# Side-chain changes in a minibinder against a bacterial isochorismatase

This site on a bacterial isochorismatase posed a mixed chemical problem. A strand offered backbone groups for hydrogen bonding, while the helices around it presented nonpolar side chains interspersed with charges. A binder had to cover the oily surface without stranding polar groups away from water.

Target sequence: MSTPANFNGQRPVINPDDAVMLLIDHQSGLFQTVGDMPMTELRARAAVLAKMATLAKMPVITTASVPQGPNGPLIPEIHQNAPHAKYVARKGEINAWDNPEFVEAVKATGKKAIN

Starting 94-residue minibinder: GNAYAASKSDIVSFLRALGYDDVEEEDVVVVGASDEYDDDDDDDDEIDIYEFDGFYFVDFEVNGNPVAVVVTTSEDLANELAESGAAALFDDDH

Here is the predicted structure of the unmutated complex.
Amino acid sequence: MSTPANFNGQRPVINPDDAVMLLIDHQSGLFQTVGDMPMTELRARAAVLAKMATLAKMPVITTASVPQGPNGPLIPEIHQNAPHAKYVARKGEINAWDNPEFVEAVKATGKKAIN
Amino acid sequence: GNAYAASKSDIVSFLRALGYDDVEEEDVVVVGASDEYDDDDDDDDEIDIYEFDGFYFVDFEVNGNPVAVVVTTSEDLANELAESGAAALFDDDH
């Protein structure tokens, strides 16, 4: 059954469980190495995306590369704007996708659809 | 790494982690972009939608830098997120 495009203007209900937002390595030290945008602007844009995920009730997964080192911790705006976000601590993997806990966290939010 | 190449590389890495061992960047197809606000203004955002085998990847880039990726199997949700993200990122107080 199709819904007309008229006003009620509403689109079919979309299940947020079909989606996950990934915020990888949003760390203050790494943001300082981005030469074409100020860190304050990068932080603001990441915060907007985190809030958008919260408003959409979308699962959020965050991770950080060696946060005890020069990269620094995740910027606090992420979890402040997405308090439901699940942080996955890596064990030194540079590429987050090499960390099996991160991969499993992503698969868990996608449920059966990723299988 | 540089922004746009890293975005497709991340998508391929994700797919390979799911078991799509033979996927290459060329297999990930651009199927949409929510806005064409480019080049003229440093506040413009670019949001592309990529597709592979029923997976949609909404790639949020700010001035060429990847900021977030949303993975979904819903084309309608991908389109809605691209529209909402473009409005939010382009118009700060939306």

All structures were modelled, and every effect on binding was judged from a prediction model's scoring of the interface, not measured.

At the start, binder strand 4 paired with target V20 and L22. Helix 1 lay against target W97, V103, V106 and K107, while strand 3 and helix 2 covered target R45, L49, M52 and M58. Each mutant was made from, and compared with, the best design so far, called the parent. All changes were to the binder.

## L18T

L18T was predicted to be neutral and was not kept. In helix 1, the smaller, more polar threonine rested against target K107 as leucine had, suggesting that this contact did not require a large hydrophobe.

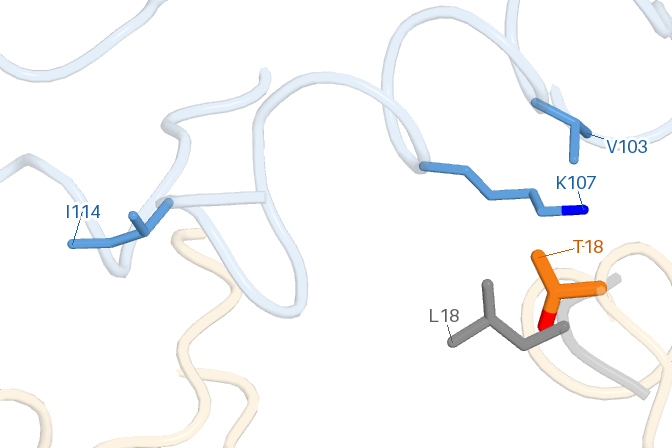
L18T near target V103, K107 and I114, with the old side chain gray, the new one orange and target residues blue. In every panel, a dashed line is a polar contact in that particular model; the text follows the consensus of the predictions, so the two can differ.

## V67L

V67L was superior by the score and became the parent. This strand 4 position kept its backbone hydrogen bond to target H26 and its packing with L49, while trading target A46 for contact with H26 and R45. Leucine's extra reach probably filled the space between these side chains better.

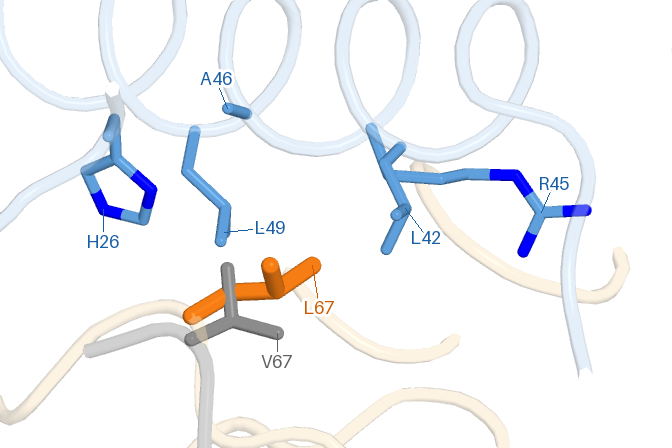
V67L among target H26, L42, R45, A46 and L49.

## D10H/D53T/L67D/A68V

This mutant was predicted to be deleterious. Binder D67 lost leucine's packing and the hydrogen bond to target H26, and V68 gave up target M21. The pose shifted, and binder V62 and N63 left target M37. Positions 10 and 53 had little contact before or after. A carboxylate in a largely nonpolar pocket was the likeliest cause, though it was not tested alone.

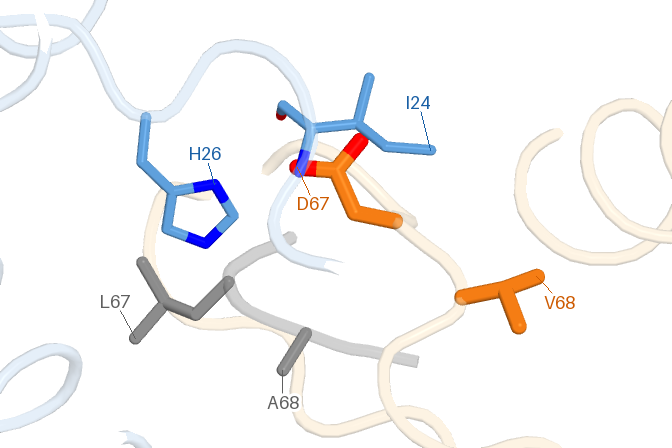
L67D and A68V near target I24 and H26, with the old binder laid onto the new pose.

## P66M

On its own, P66M was inferior by the score. Proline had only grazed target H26, and methionine only grazed I24. The pose moved, and binder T73 gained a backbone hydrogen bond to target D18 while N65 lost its bond to target D36. Proline may have helped hold this end of strand 4 in place.

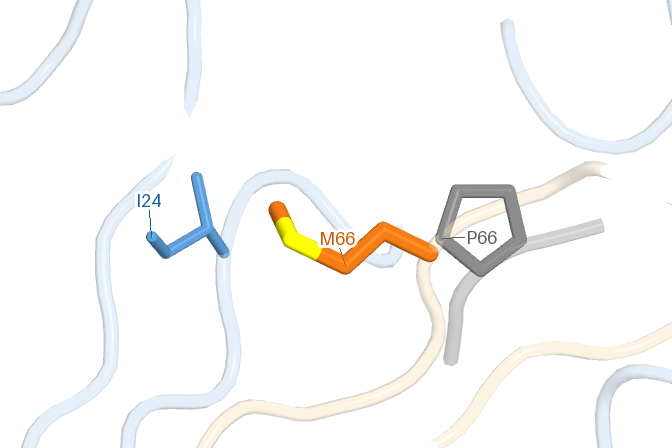
P66M beside target I24.

## G1S/S13R/V69T/A88L

The predicted effect was neutral, so the parent stayed. Binder R13 kept the contact with target W97 and added a salt bridge to D98, L88 reached target M52, and S1 brushed target L30. T69 preserved the pairing with target L22, as expected of a backbone interaction. The added contacts brought no net gain.

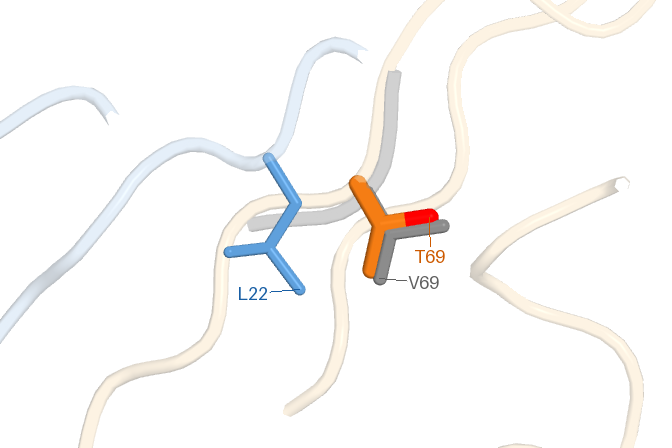
V69T beside target L22.

## T72L

T72L proved inferior by the score. Both residues packed against target A19, but leucine lost threonine's hydrogen bond to the backbone of target D18. New packing by binder V71 and F90 did not compensate, suggesting that a small hydroxyl-bearing residue suited this end of strand 4.

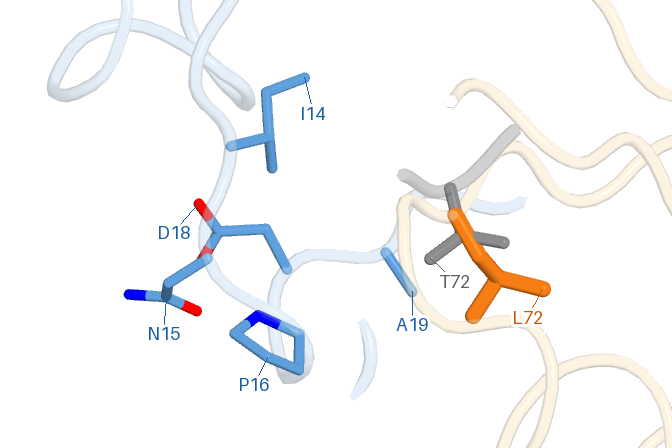
T72L near target I14, N15, P16, D18 and A19.

## F60W/L67V/L81V/A88I

This combination was predicted to be strongly deleterious. Binder W60 held target L49 but lost M52, V67 retained only its backbone hydrogen bond, and V81 drew back from target M58. Binder N63 and N65 also lost their bonds to target D36. Although I88 gained target V48 and M52, thinner packing elsewhere probably outweighed it. Reversing the beneficial V67L was a natural suspect.

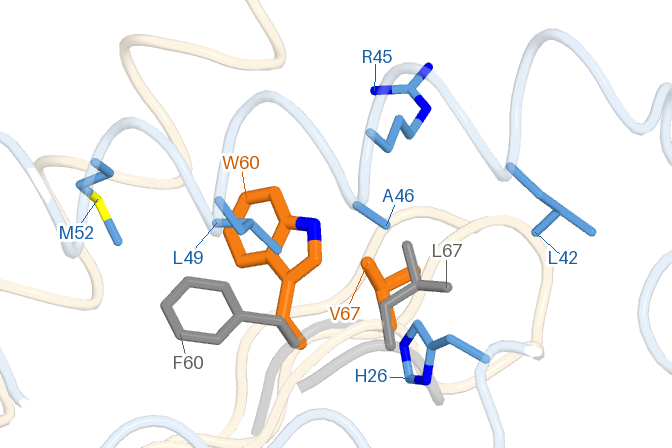
L67V and F60W with target H26, L42, R45, A46, L49 and M52.

## D43R/F60Y/N65Y/P66M

The mutant was superior by the score, and all four changes were carried forward. Binder Y65 exchanged asparagine's hydrogen bond to target D36 for one to the D25 backbone, and laid its ring against target F31 and V34. Y60 kept target L49 and M52. Binder R43 reached target M37 but came close to the like charge of target R45, which gained a salt bridge from binder D45.

The new aromatic packing was a plausible source of the gain. M66 still only grazed target H26 and had been deleterious alone, so it may simply have been tolerated here.

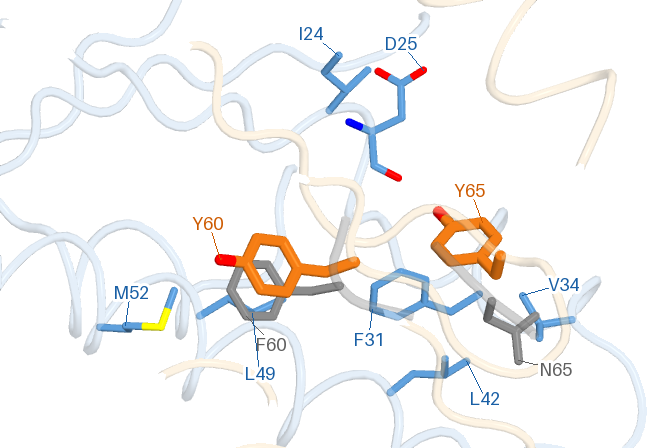
N65Y and F60Y with target D25, F31, V34, L49 and M52.

## S7T/V62L/Y65F/V71I

These changes were predicted to be neutral and were dropped. Binder F65 lost the hydrogen bond to target D25 but kept F31 and V34 and added H26, hinting that the ring mattered more than the hydroxyl. L62 contacted target M37 and R45 as valine had, I71 added packing with target L22, and position 7 stayed clear of the target.

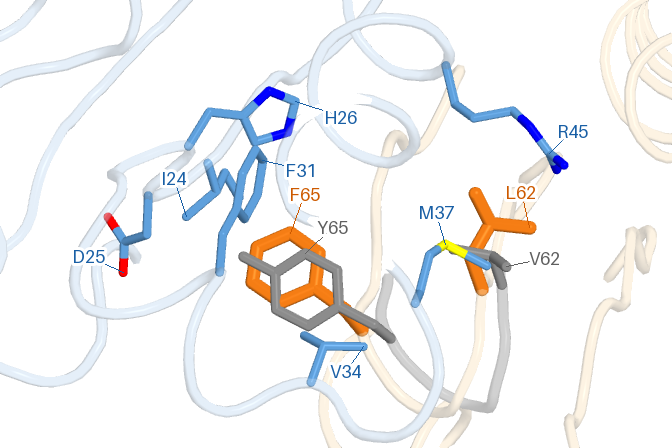
Y65F and V62L with target D25, H26, F31, V34, M37 and R45.

## Y60I/L77Y/L81V/A88V

By the score, this mutant was level with the parent, which was retained. In a shifted pose, binder Y77 spread across target I14, P16, A19 and M58, and V88 met target V48. Meanwhile, I60 lost target M52 and V81 loosened from target M58. Gains from the larger residues may have cancelled losses from the smaller ones.

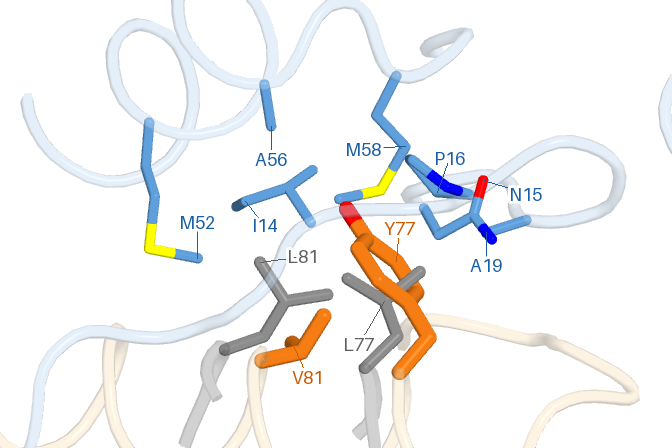
L77Y and L81V with target I14, P16, A19, M52 and M58.

## D10E/Y20K/V62L/V71M

This set was predicted to be beneficial and formed the next parent. Binder E10, one methylene longer than aspartate, hydrogen-bonded to and packed against target W97. M71 added side-chain contact with target V20 to its backbone pairing, L62 traded target M37 for E41, and position 20 stayed off the interface.

The pose shifted, bringing binder F14 onto target V20 and L22 and moving binder A17 from target V103 to W97. Binder L18 left target K107. A better-seated helix 1 could explain the gain, but no single change could be credited.

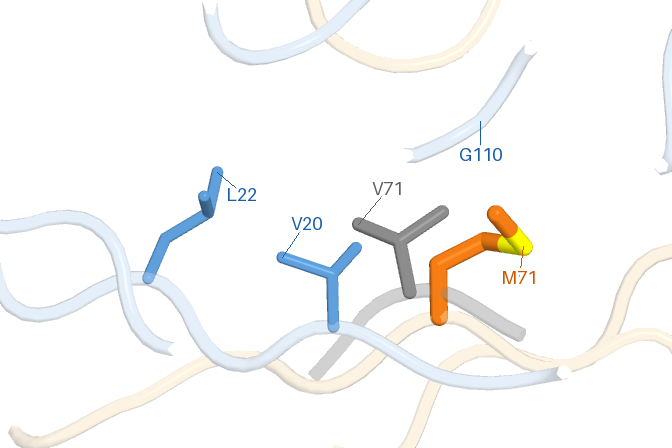
V71M with target V20, L22 and G110.

## D92A

D92A was inferior by the score. Neither residue made steady contact with the target, yet binder F14 lost target V20 and L18 lost target G110. Contacts at the changed position did not explain the result.

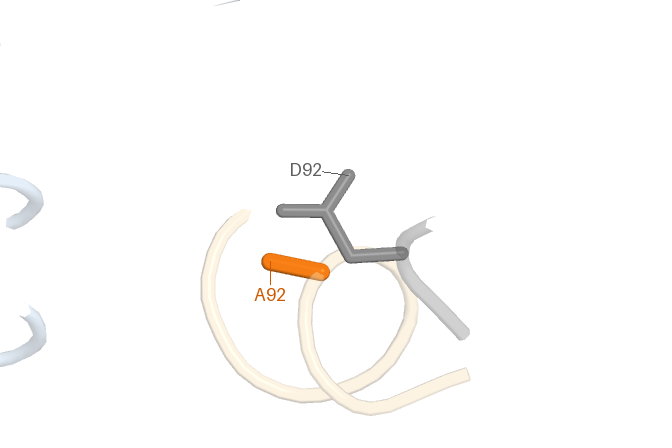
D92A, with no target residue close enough to be drawn.

## A17G/Y50I/F55I/M71V

The prediction for this mutant was strongly deleterious. Binder G17 lost target W97, V71 packed with target L22 and I114 instead of V20, and F14 came away from target V20 and L22. Glycine may have weakened helix 1. Positions 50 and 55 made no steady target contact, though replacing their rings could have disturbed the binder's own fold.

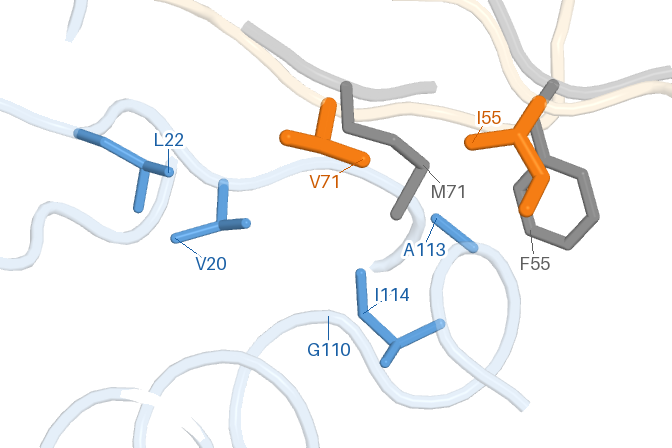
M71V and F55I with target V20, L22, G110, A113 and I114.

## L18F/M66Q/L67R/A68S

This mutant was far inferior by the score. Binder R67 gained backbone pairing and packing with target I24 but abandoned the pocket formed by H26, L42, R45 and L49. S68 swapped target M21 for a hydrogen bond to H26. The pose shifted, and new packing by F18 on target V106, K107 and I114, and by Q66 on target H26 and F31, did not compensate. Arginine was probably ill suited to a largely nonpolar pocket beside another positive charge.

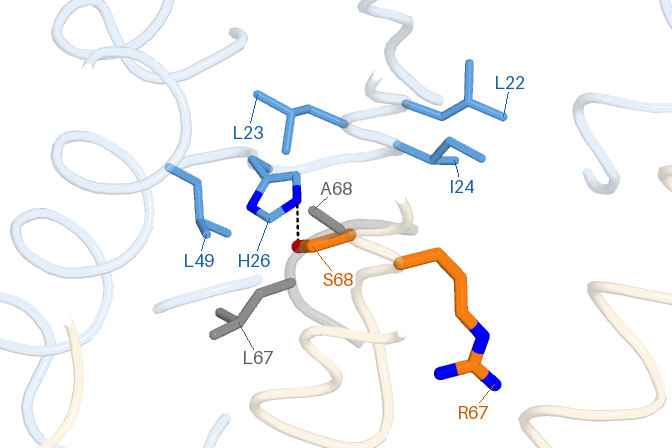
L67R and A68S near target L22, I24, H26 and L49, with the old binder laid onto the new pose.

## A17W

A17W alone was predicted to be strongly deleterious. Alanine had sat against target W97, whereas tryptophan contacted V103 instead. Binder F14 lost target V20 and L22, and L18 lost target G110. The bulky ring probably kept helix 1 from settling closely.

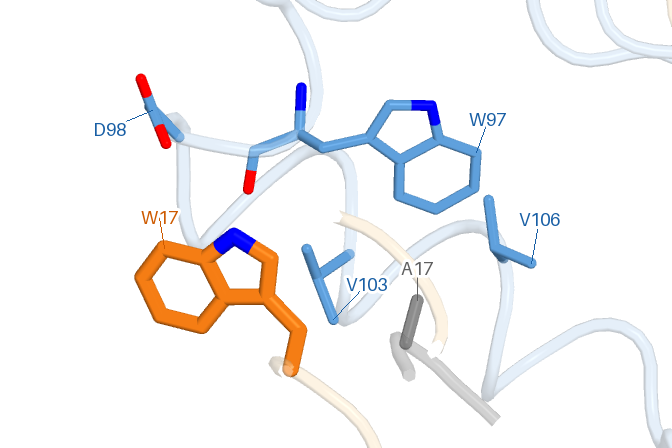
A17W near target W97, D98, V103 and V106.

## F14M/L18F/A68S/G85N

The score placed this mutant far below the parent. Binder M14 kept target W97 but lost V20, L22 and V106. In the altered pose, F18 covered target W97, V103, V106 and K107, S68 moved from target M21 to L49, and binder Y60 and L67 each lost packing. Position 85 still only brushed target M52. A ring at 18 apparently could not make up for the combined losses.

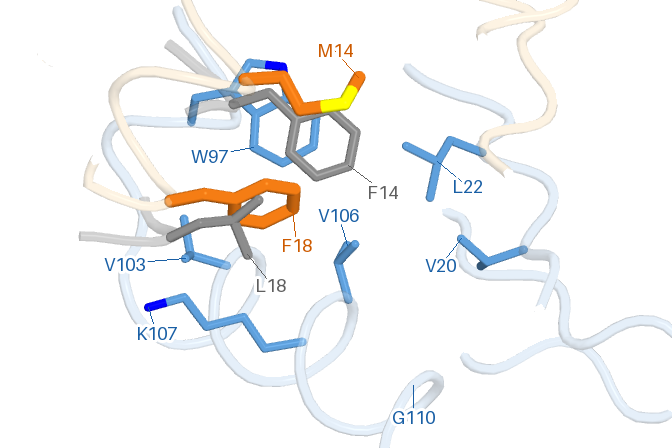
L18F and F14M with target V20, L22, W97, V103, V106 and K107.

## F14Y/A17K/Y65F/L67K

These changes were predicted to be deleterious. Binder Y14 retained only target W97, perhaps because its hydroxyl fitted poorly against V20 and L22. K67, like arginine, left the pocket for target I24, and F65 lost target V34 and M37 as the pose shifted. K17 formed a salt bridge with target D98, but binder E10 and S13 both lost target W97.

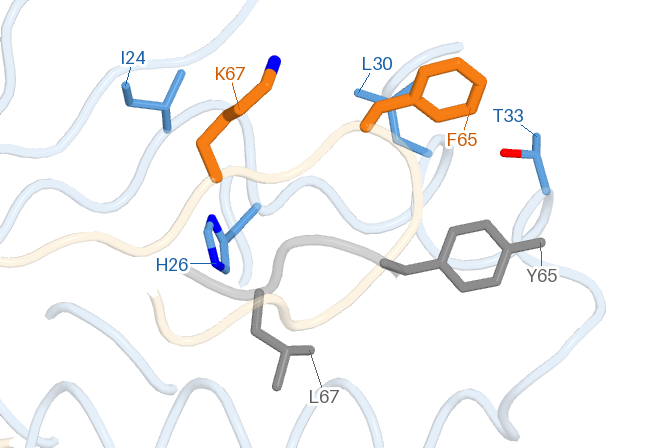
L67K and Y65F near target I24, H26, L30 and T33, with the old binder laid onto the new pose.

## The resulting design

The best design was the D10E/Y20K/V62L/V71M mutant, which also carried V67L and D43R/F60Y/N65Y/P66M. It was far superior to the start by the score, and its interface was predicted with confidence.

Final sequence: GNAYAASKSEIVSFLRALGKDDVEEEDVVVVGASDEYDDDDDRDDEIDIYEFDGFYFVDYELNGYMLAVVMTTSEDLANELAESGAAALFDDDH

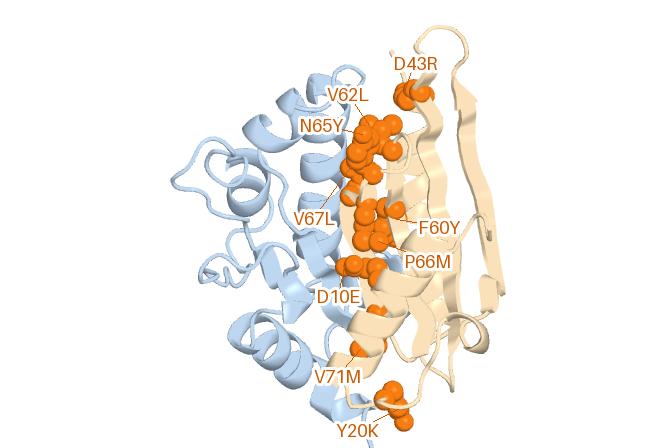
The final complex, with the target pale blue, the binder pale orange and side chains that differ from the start as orange spheres.

## What the predictions favored

The predictions favored a binder strand paired with target V20 and L22 through positions 71 and 69, with nonpolar packing on either side. Single changes supported leucine at 67, in the pocket of target H26, L42, R45 and L49, and threonine at 72, bonded to the target D18 backbone. Every mutant with a charge at 67 fared worse, though each carried other changes.

On helix 1, alanine at 17 against target W97 was clearly preferred to tryptophan, and mutants with glycine or lysine there also scored lower. Grouped changes pointed, less firmly, to phenylalanine at 14 against target V20, L22, W97 and V106, glutamate at 10 for target W97, methionine at 71 for target V20, and an aromatic ring at 65 near target V34. Binder Y60, L81 and L89 covered the nonpolar stretch of target V48, L49, M52 and M58.

The changes to avoid were bulk at 17, loss of the hydroxyl at 72 and, probably, charge at 67 or anything that unseated binder F14. Mutants with a salt bridge to target D98 showed no net predicted benefit, and D92A showed that even a residue away from the interface could matter.